# Side-chain changes in a minibinder against a DinB-like protein

The target was a DinB-like domain-containing protein from Bacteroidota.

Target sequence: MNQQKIFVQMALHSWNTQLARAEKIFSSFSEAAFYLPVAPGKNRVIYLYGHLAAYHDALKETLGIGKRTEPEFAAIFLQNPDDSDAVMPSITELKKYWELVHSELNELFANTSEDDWFKRHNAMTDEDFEKDPSRNRLSVLLNRANHIAYHIGQVILVNPGNS

Starting binder sequence: SEIDFDDEDFKKFEKIFKKYIEEVKELVKKGNLSSYLVFFLFNQAKQELIFLLGQGRFSDDDEEIIDYVVDLFDEEMKEVLKENN

A model of the two together, with the target as the first chain:
């Protein structure tokens, strides 16, 4: 197995591990507990759920492998903090959104060649990529897995309200 | 940045993490490990520290915390790979 293929498989494993941890944690929350903040004055669990889903929806465009399903959610979950006056989707709508985004990503990742993972991502210039080719699409995937790890760390200590 | 990297709670997490890095470095020296395995060990350690830092309830600026940890790990991994050649 060549070294590029091993690194791609390792990065996908890392992503899938963090995604599975997140799904297990979020599935433990009652509807009422989904509206709890992670700490006084901090984002609510429902915001972080939508935030992760919206980031992963945008990831399709950053990697150049697809288009966002719900571009309007960027205003709610990426461009503004949880304290915005924006109308928030229901828990049911967000769960459908989560499932759609991650099902599509799973298919898109499976169809992405190992060579494509080492190309420039769409959030950088050709000049920047020439200076540091390690900042490729695979590095973006690892960064998004790190991002999951951070937010589920914020969520893990919240009382989920279920027994 | 709004994150205080000199915060006492942050430094406690960082100390645990540096101890973990030293354990990885010892494994690399003893095992003569491939670059693939070195990357994997550092990546797993990185993600667990980031998860622990999430529990610390620091600033809402997640990108600064994540970038700090990534830079720290990447510098340590780079030094290990240089020494292991």
């Amino acid at each position: 197995m060549n070294q590029q293929k091993i690194f791609v498989q390792m990065a996908l494993h890392s992503w899938n591990t963090q995604l599975a941890r997140a799904e297990k944690i979020f599935s433990s929350f009652s509807e009422a507990a989904f509206y709890l903040p992670v700490a006084p004055g901090k984002n609510r669990v429902i915001y972080l759920y939508g935030h992760l889903a919206a980031y992963h929806d945008a990831l399709k465009e950053t990697l150049g492998i697809g288009k966002r399903t719900e571009p309007e959610f960027a205003a709610i979950f990426l461009q503004n903090p949880d304290d915005s006056d924006a109308v928030m989707p229901s828990i049911t709508e967000l769960k459908k959104y989560w499932e759609l985004v991650h099902s599509e990503l799973n298919e898109l990742f499976a169809n992405t060649s190992e060579d494509d993972w080492f190309k420039r991502h769409n959030a950088m210039t050709d000049e920047d990529f020439e200076k540091d080719p390690s900042r490729n699409r695979l590095s973006v995937l690892l960064n998004r897995a790190n991002h999951i790890a951070y937010h589920i760390g914020q969520v893990i200590l919240v009382n989920p309200g279920n027994s | 940045s709004e994150i205080d990297f000199d915060d006492e709670d942050f430094k406690k997490f960082e100390k645990i993490f540096k101890k973990y890095i030293e354990e990885v470095k010892e494994l690399v020296k003893k095992g003569n490990l491939s670059s693939y395995l070195v990357f994997f060990l550092f990546n797993q350690a990185k993600q667990e520290l980031i998860f622990l830092l999430g529990q610390g309830r620091f600033s809402d600026d997640d990108e600064e915390i994540i970038d700090y940890v990534v830079d720290l790990f990447d510098e340590e991994m780079k030094e290990v790979l240089k020494e292991n050649n």

All structures, and all effects on binding, were computed rather than measured.

## I50H

I50H appeared to compromise predicted binding relative to the starting design, the first parent. Ile50, in the binder's second helix, lay against the target's Asn146, Ala149 and Tyr150. Histidine reached the same residues, but its polar ring probably suited this largely nonpolar patch less well. The binder's Glu48 also lost its salt bridge to the target's Arg21.

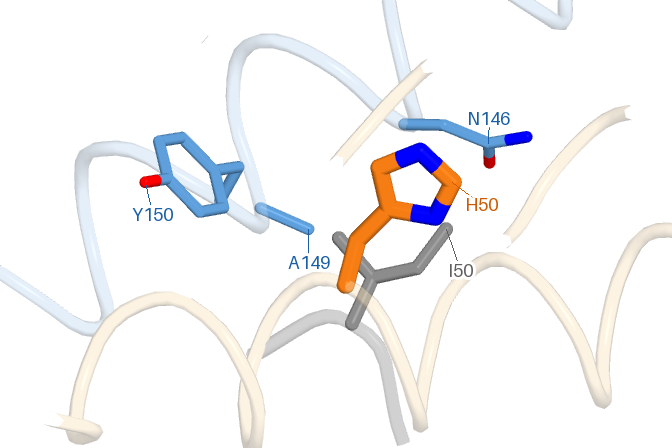
I50H beside the target's Asn146, Ala149 and Tyr150, with the old side chain gray, the new one orange and target residues blue. Here and below, any dashes link polar atoms that lie close in one sampled model; a bond that most other predictions lack is treated as absent in the text.

## F39V/F40Y/K46P/I65R

According to the structural model, F39V/F40Y/K46P/I65R greatly decreased binding, leaving no reliable pose. In the parent, Phe39 had covered the target's Phe7 and Leu142, Phe40 its Met10 and Ile65 its Tyr150. Disturbed hydrophobic packing or a proline within the second helix could have been responsible.

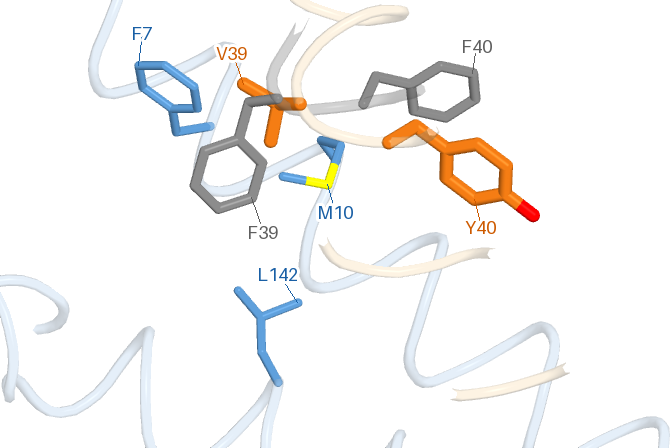
F39V and F40Y laid onto the parent's pose, near the target's Phe7, Met10 and Leu142.

## S35G

With S35G adopted, the binder was predicted to bind about as before, and the parent was kept. The binder's loop residue Ser35 only grazed the target's Gln3, and glycine made no lasting contact, so little seemed at stake.

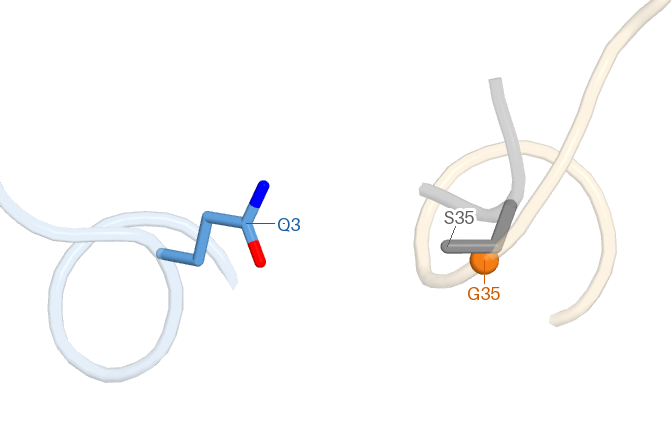
S35G near the target's Gln3.

## K46A

With K46A, the modelled association deteriorated sharply. Lys46, in the binder's second helix, had only brushed the target's Asn146, and alanine made no stable contact. Contacts shifted around the binder's Arg57 and Phe58, but did not explain so large a loss.

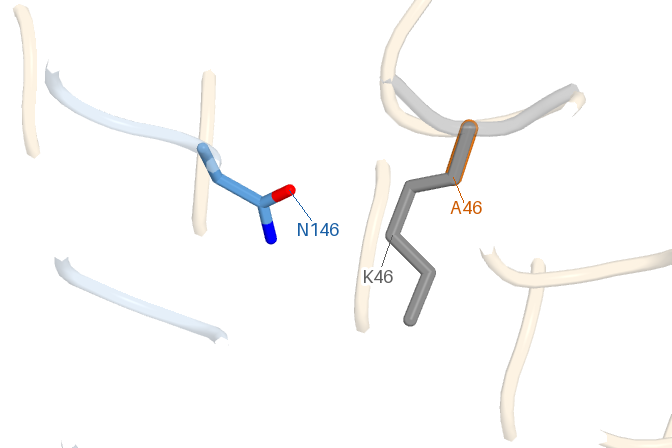
K46A near the target's Asn146.

## N43D/E48I/F51L/L53N

When N43D/E48I/F51L/L53N was applied, binding was expected to weaken severely, and no dependable pose emerged. The parent's Asn43 had hydrogen-bonded to the target's Ser14, Glu48 had paired with its Arg21, and Phe51 had spread across its Ala149, Ile152, Gly153 and Ile156. The separate costs of altering these were unresolved.

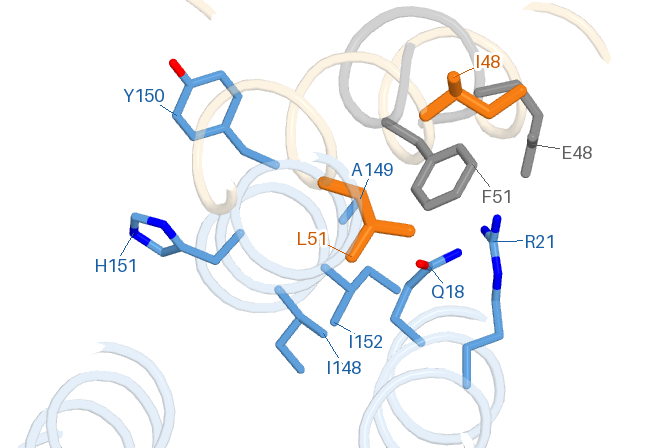
F51L and E48I laid onto the parent's pose, near target residues including Arg21, Ala149 and Ile152.

## D62L

The D62L variant's predicted affinity was far lower than the parent's. Asp62, in the binder's third helix, had rested on the target's Tyr150. Leucine found no lasting partner, the pose shifted, and the binder's Ile65 also left Tyr150. The site seemingly needed something a hydrocarbon could not supply, perhaps the carboxylate.

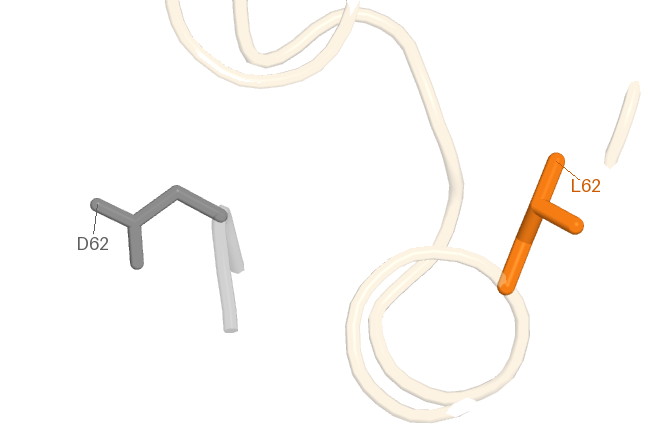
D62L, with the parent laid onto the new pose and no target residue close enough to be drawn.

## L53A

L53A appeared to boost predicted binding, and this variant became the parent. Leu53, in the binder's second helix, had scarcely met the target's Tyr150, whereas alanine packed against it. The binder's Arg57 also reached the target's Gln154. The smaller side chain may have let the surfaces settle closer together.

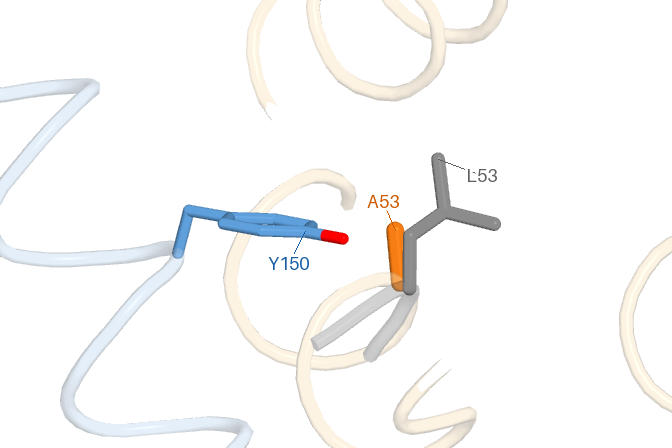
L53A beside the target's Tyr150.

## F40L/N43W/Q47L/A53L

In the structural model, F40L/N43W/Q47L/A53L greatly decreased binding. The binder's Trp43 gained a hydrogen bond to the target's Ser14, but Leu40 lost the contact with its His13, Leu47 could not hydrogen-bond to its Gln18, and the restored Leu53 hardly reached its Tyr150. No single change could be blamed.

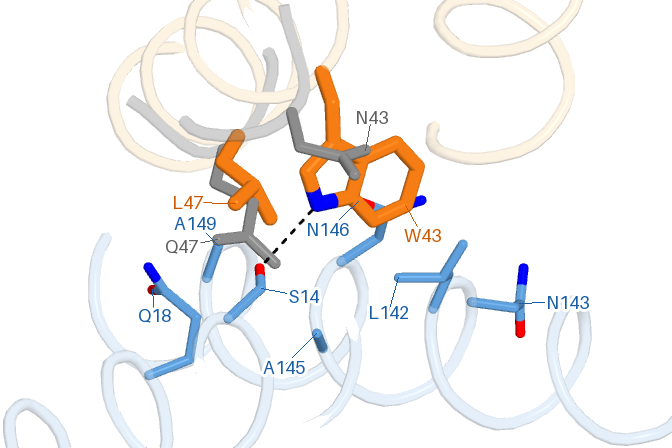
Q47L and N43W among target residues including Ser14, Gln18, Leu142 and Asn146.

## Q47L

With Q47L alone, the binder was predicted to bind more loosely. Gln47, in its second helix, had hydrogen-bonded to the target's Gln18. Leucine packed against that residue and the target's Ala145 and Asn146, while the binder's Ala53 lost the target's Tyr150. Added packing apparently could not replace a polar partner for Gln18.

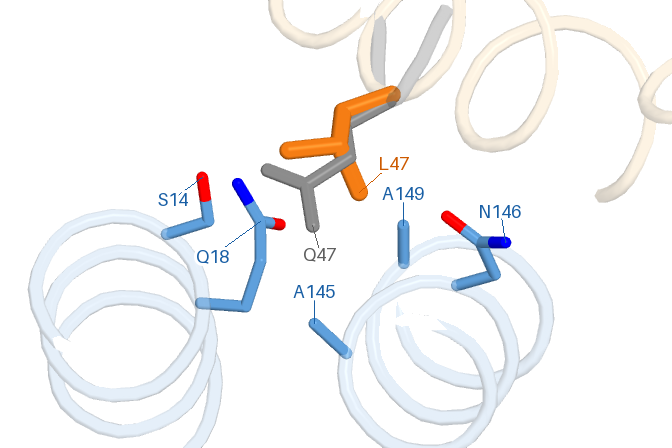
Q47L among target residues including Gln18, Ala145 and Asn146.

## L37V/F51Y/G54S/R57E

With L37V/F51Y/G54S/R57E, the computed association deteriorated markedly. Binder position 37 stayed off the interface, Tyr51 kept the phenylalanine's partners, and Ser54 traded a backbone hydrogen bond with the target's Gln154 for a bond to its Tyr150 backbone. The parent's loop residue Arg57 had bonded to the target's Val38 backbone and lain against its Ala39, Gln154 and Leu157, whereas glutamate held none of these. That loss was a plausible but unisolated cause.

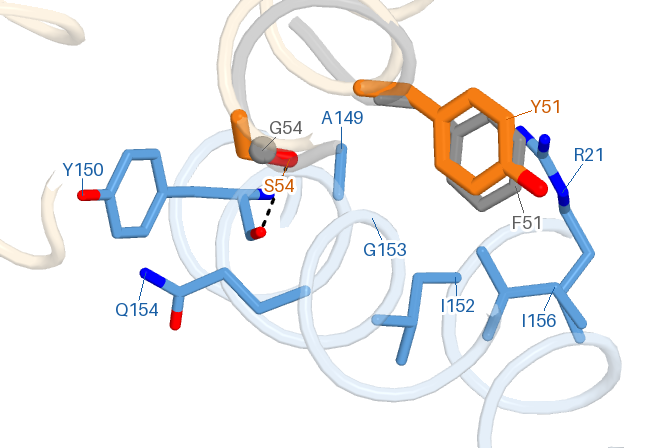
F51Y and G54S near target residues including Tyr150, Ile152, Gly153 and Gln154.

## N43Q/I50V/A53G/G54R

When N43Q/I50V/A53G/G54R was applied, binding was expected to weaken drastically, and the binder could not be placed reliably. The parent's Ile50 and Ala53 had both met the target's Tyr150, and Gly54 had bonded backbone to backbone with its Gln154. Trimming the first two may have left gaps, and arginine may have crowded the close backbone approach.

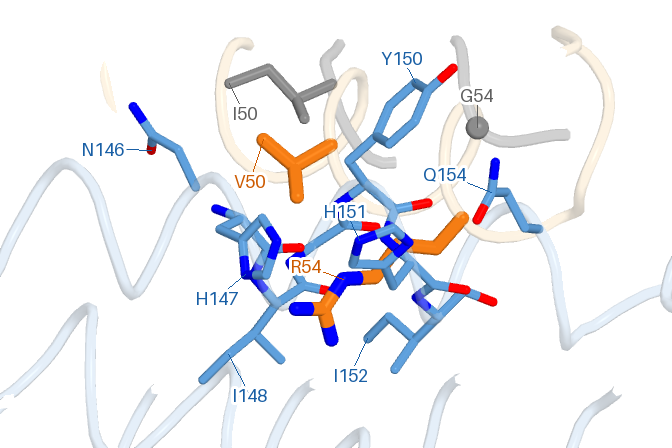
G54R and I50V laid onto the parent's pose, near target residues including Asn146, Tyr150 and Gln154.

## F39Q

The F39Q variant's modelled affinity was much lower than the parent's. Phe39, early in the binder's second helix, had covered the target's Phe7 and Met10, while glutamine retained only Phe7. A polar amide was probably a poor substitute for an aromatic ring on this hydrophobic surface.

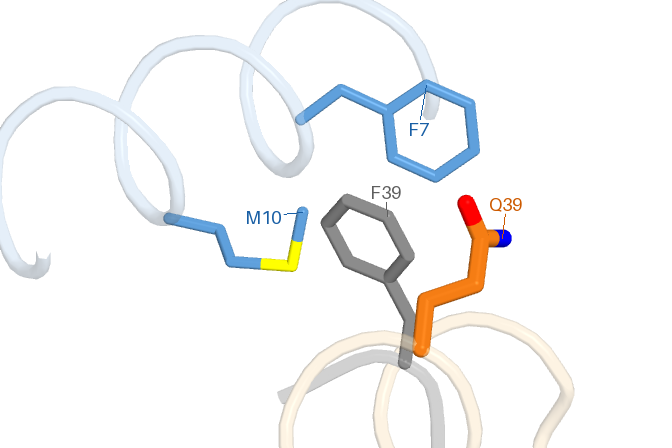
F39Q beside the target's Phe7 and Met10.

## Y36P/F40W/R57H/E63F

Y36P/F40W/R57H/E63F appeared to boost predicted binding, and all four changes passed into the new parent. Pro36, at the start of the binder's second helix where proline is readily accommodated, kept the target's Ile6 and added its Met10, which Trp40 also touched. In the third helix, Glu63 had only skimmed the target's His147, whereas Phe63 packed against that residue and the target's Asn143.

The binder's His57 gave up the arginine's hold on the target's Val38 and Ala39 but formed backbone hydrogen bonds with its Tyr150 and Gln154, while the binder's Phe58 took over the vacated surface. The Glu48 salt bridge and the Ala53 contact disappeared from the binder, so neither seemed indispensable. Credit could not be assigned to any one change.

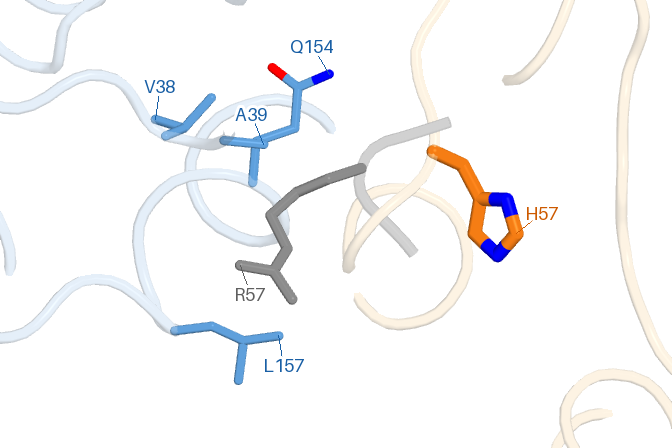
R57H near the target's Val38, Ala39, Gln154 and Leu157.

## S35A/A53V/Q55R/F58Y

According to the structural model, S35A/A53V/Q55R/F58Y decreased binding substantially. Contacts at binder positions 35 and 53 were unaltered, and Arg55 kept the glutamine's packing while adding a backbone hydrogen bond to the target's Gly153. However, the parent's Phe58 had lain against the target's Val38, Ala39, Lys42 and Gln154, and tyrosine held none of them. Its hydroxyl may have fitted poorly, although this change was not isolated.

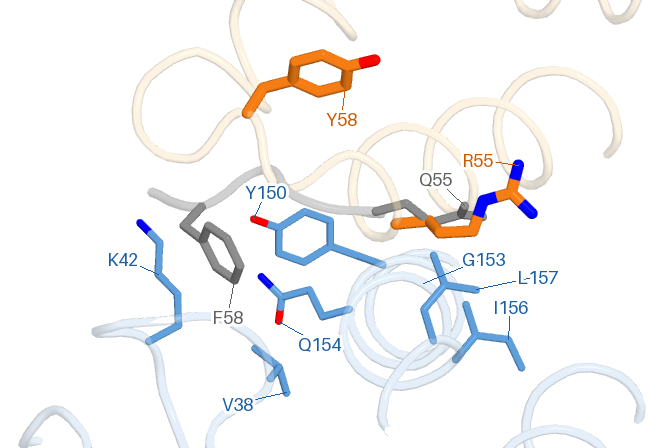
Q55R and F58Y near target residues including Val38, Lys42, Gly153 and Gln154.

## I50H in the Y36P/F40W/L53A/R57H/E63F background

Once I50H was introduced into this parent, the binder was predicted to bind far more loosely. Histidine kept the target's Asn146 and Tyr150 but lost its Ala149, and the binder's His57 lost its backbone hydrogen bonds. Both backgrounds thus suggested that the site preferred an aliphatic side chain to a polar ring.

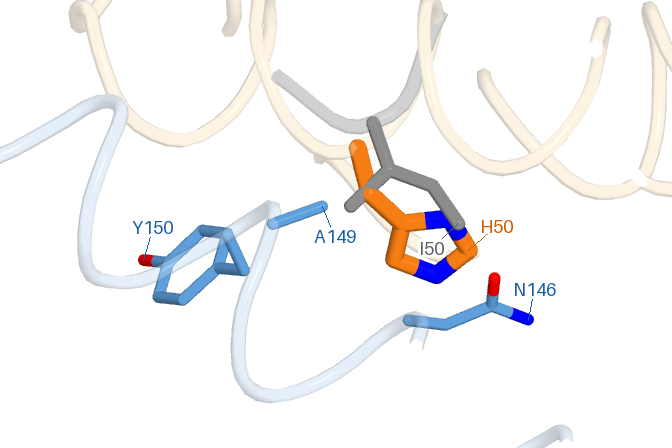
I50H beside the target's Asn146, Ala149 and Tyr150.

## F51M/G54E/I66W/V70L

With F51M/G54E/I66W/V70L, the predicted association deteriorated severely, with no trustworthy pose. The parent's Phe51 had covered the target's Ile152, Gly153 and Ile156, and Ile66 its Asn146, His147 and Tyr150, while the binder's Gly54 and Val70 made only glancing contact. Losing the ring at 51 or adding bulk at the other sites might have spoiled the fit.

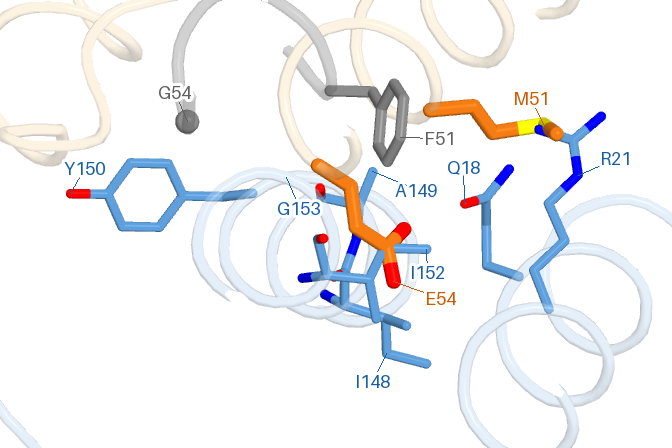
F51M and G54E laid onto the parent's pose, near target residues including Tyr150, Ile152 and Gly153.

## The resulting design and the target's preferences

The best design was Y36P/F40W/L53A/R57H/E63F, which had a confidently modelled interface and was predicted to bind better than the starting design.

Final binder sequence: SEIDFDDEDFKKFEKIFKKYIEEVKELVKKGNLSSPLVFWLFNQAKQELIFLAGQGHFSDDDFEIIDYVVDLFDEEMKEVLKENN

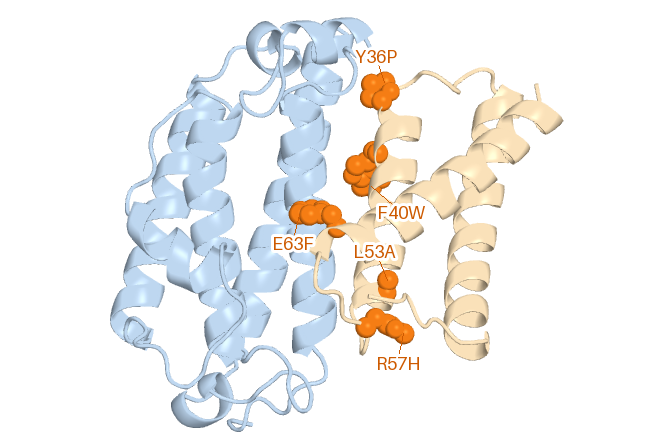
The final complex, with the target pale blue, the binder pale orange and side chains that differ from the start as orange spheres.

The predictions favored hydrophobic cover for the target's Ile6, Phe7, Met10 and Leu142, supplied by the binder's Pro36, Phe39 and Trp40, with the clearest evidence for Phe39. Beside this patch they favored hydrogen-bonding amides: the binder's Asn43 met the target's Ser14, and Gln47 its Ser14, Gln18 and Asn146.

Around the target's Tyr150, they favored aliphatic Ile50 and small Ala53 in the binder, with Ile65 and Ile66 completing the packing. They also favored the binder's Asp62, which in the final model hydrogen-bonded to the target's His51, His147 and His151. Support for the binder's Phe51 against the target's Ile152 and Ile156, Phe58 against its Val38 and Ala39, Phe63 against its His147, and for Gly54 and His57, came only from the structures and combined changes.

The computed outcomes argued against glutamine at binder position 39, histidine at 50, leucine at 47 or 62 and, for reasons the contacts left unclear, alanine at 46. Overall, they favored a binder that matched nonpolar patches closely while keeping partners for the target's polar side chains.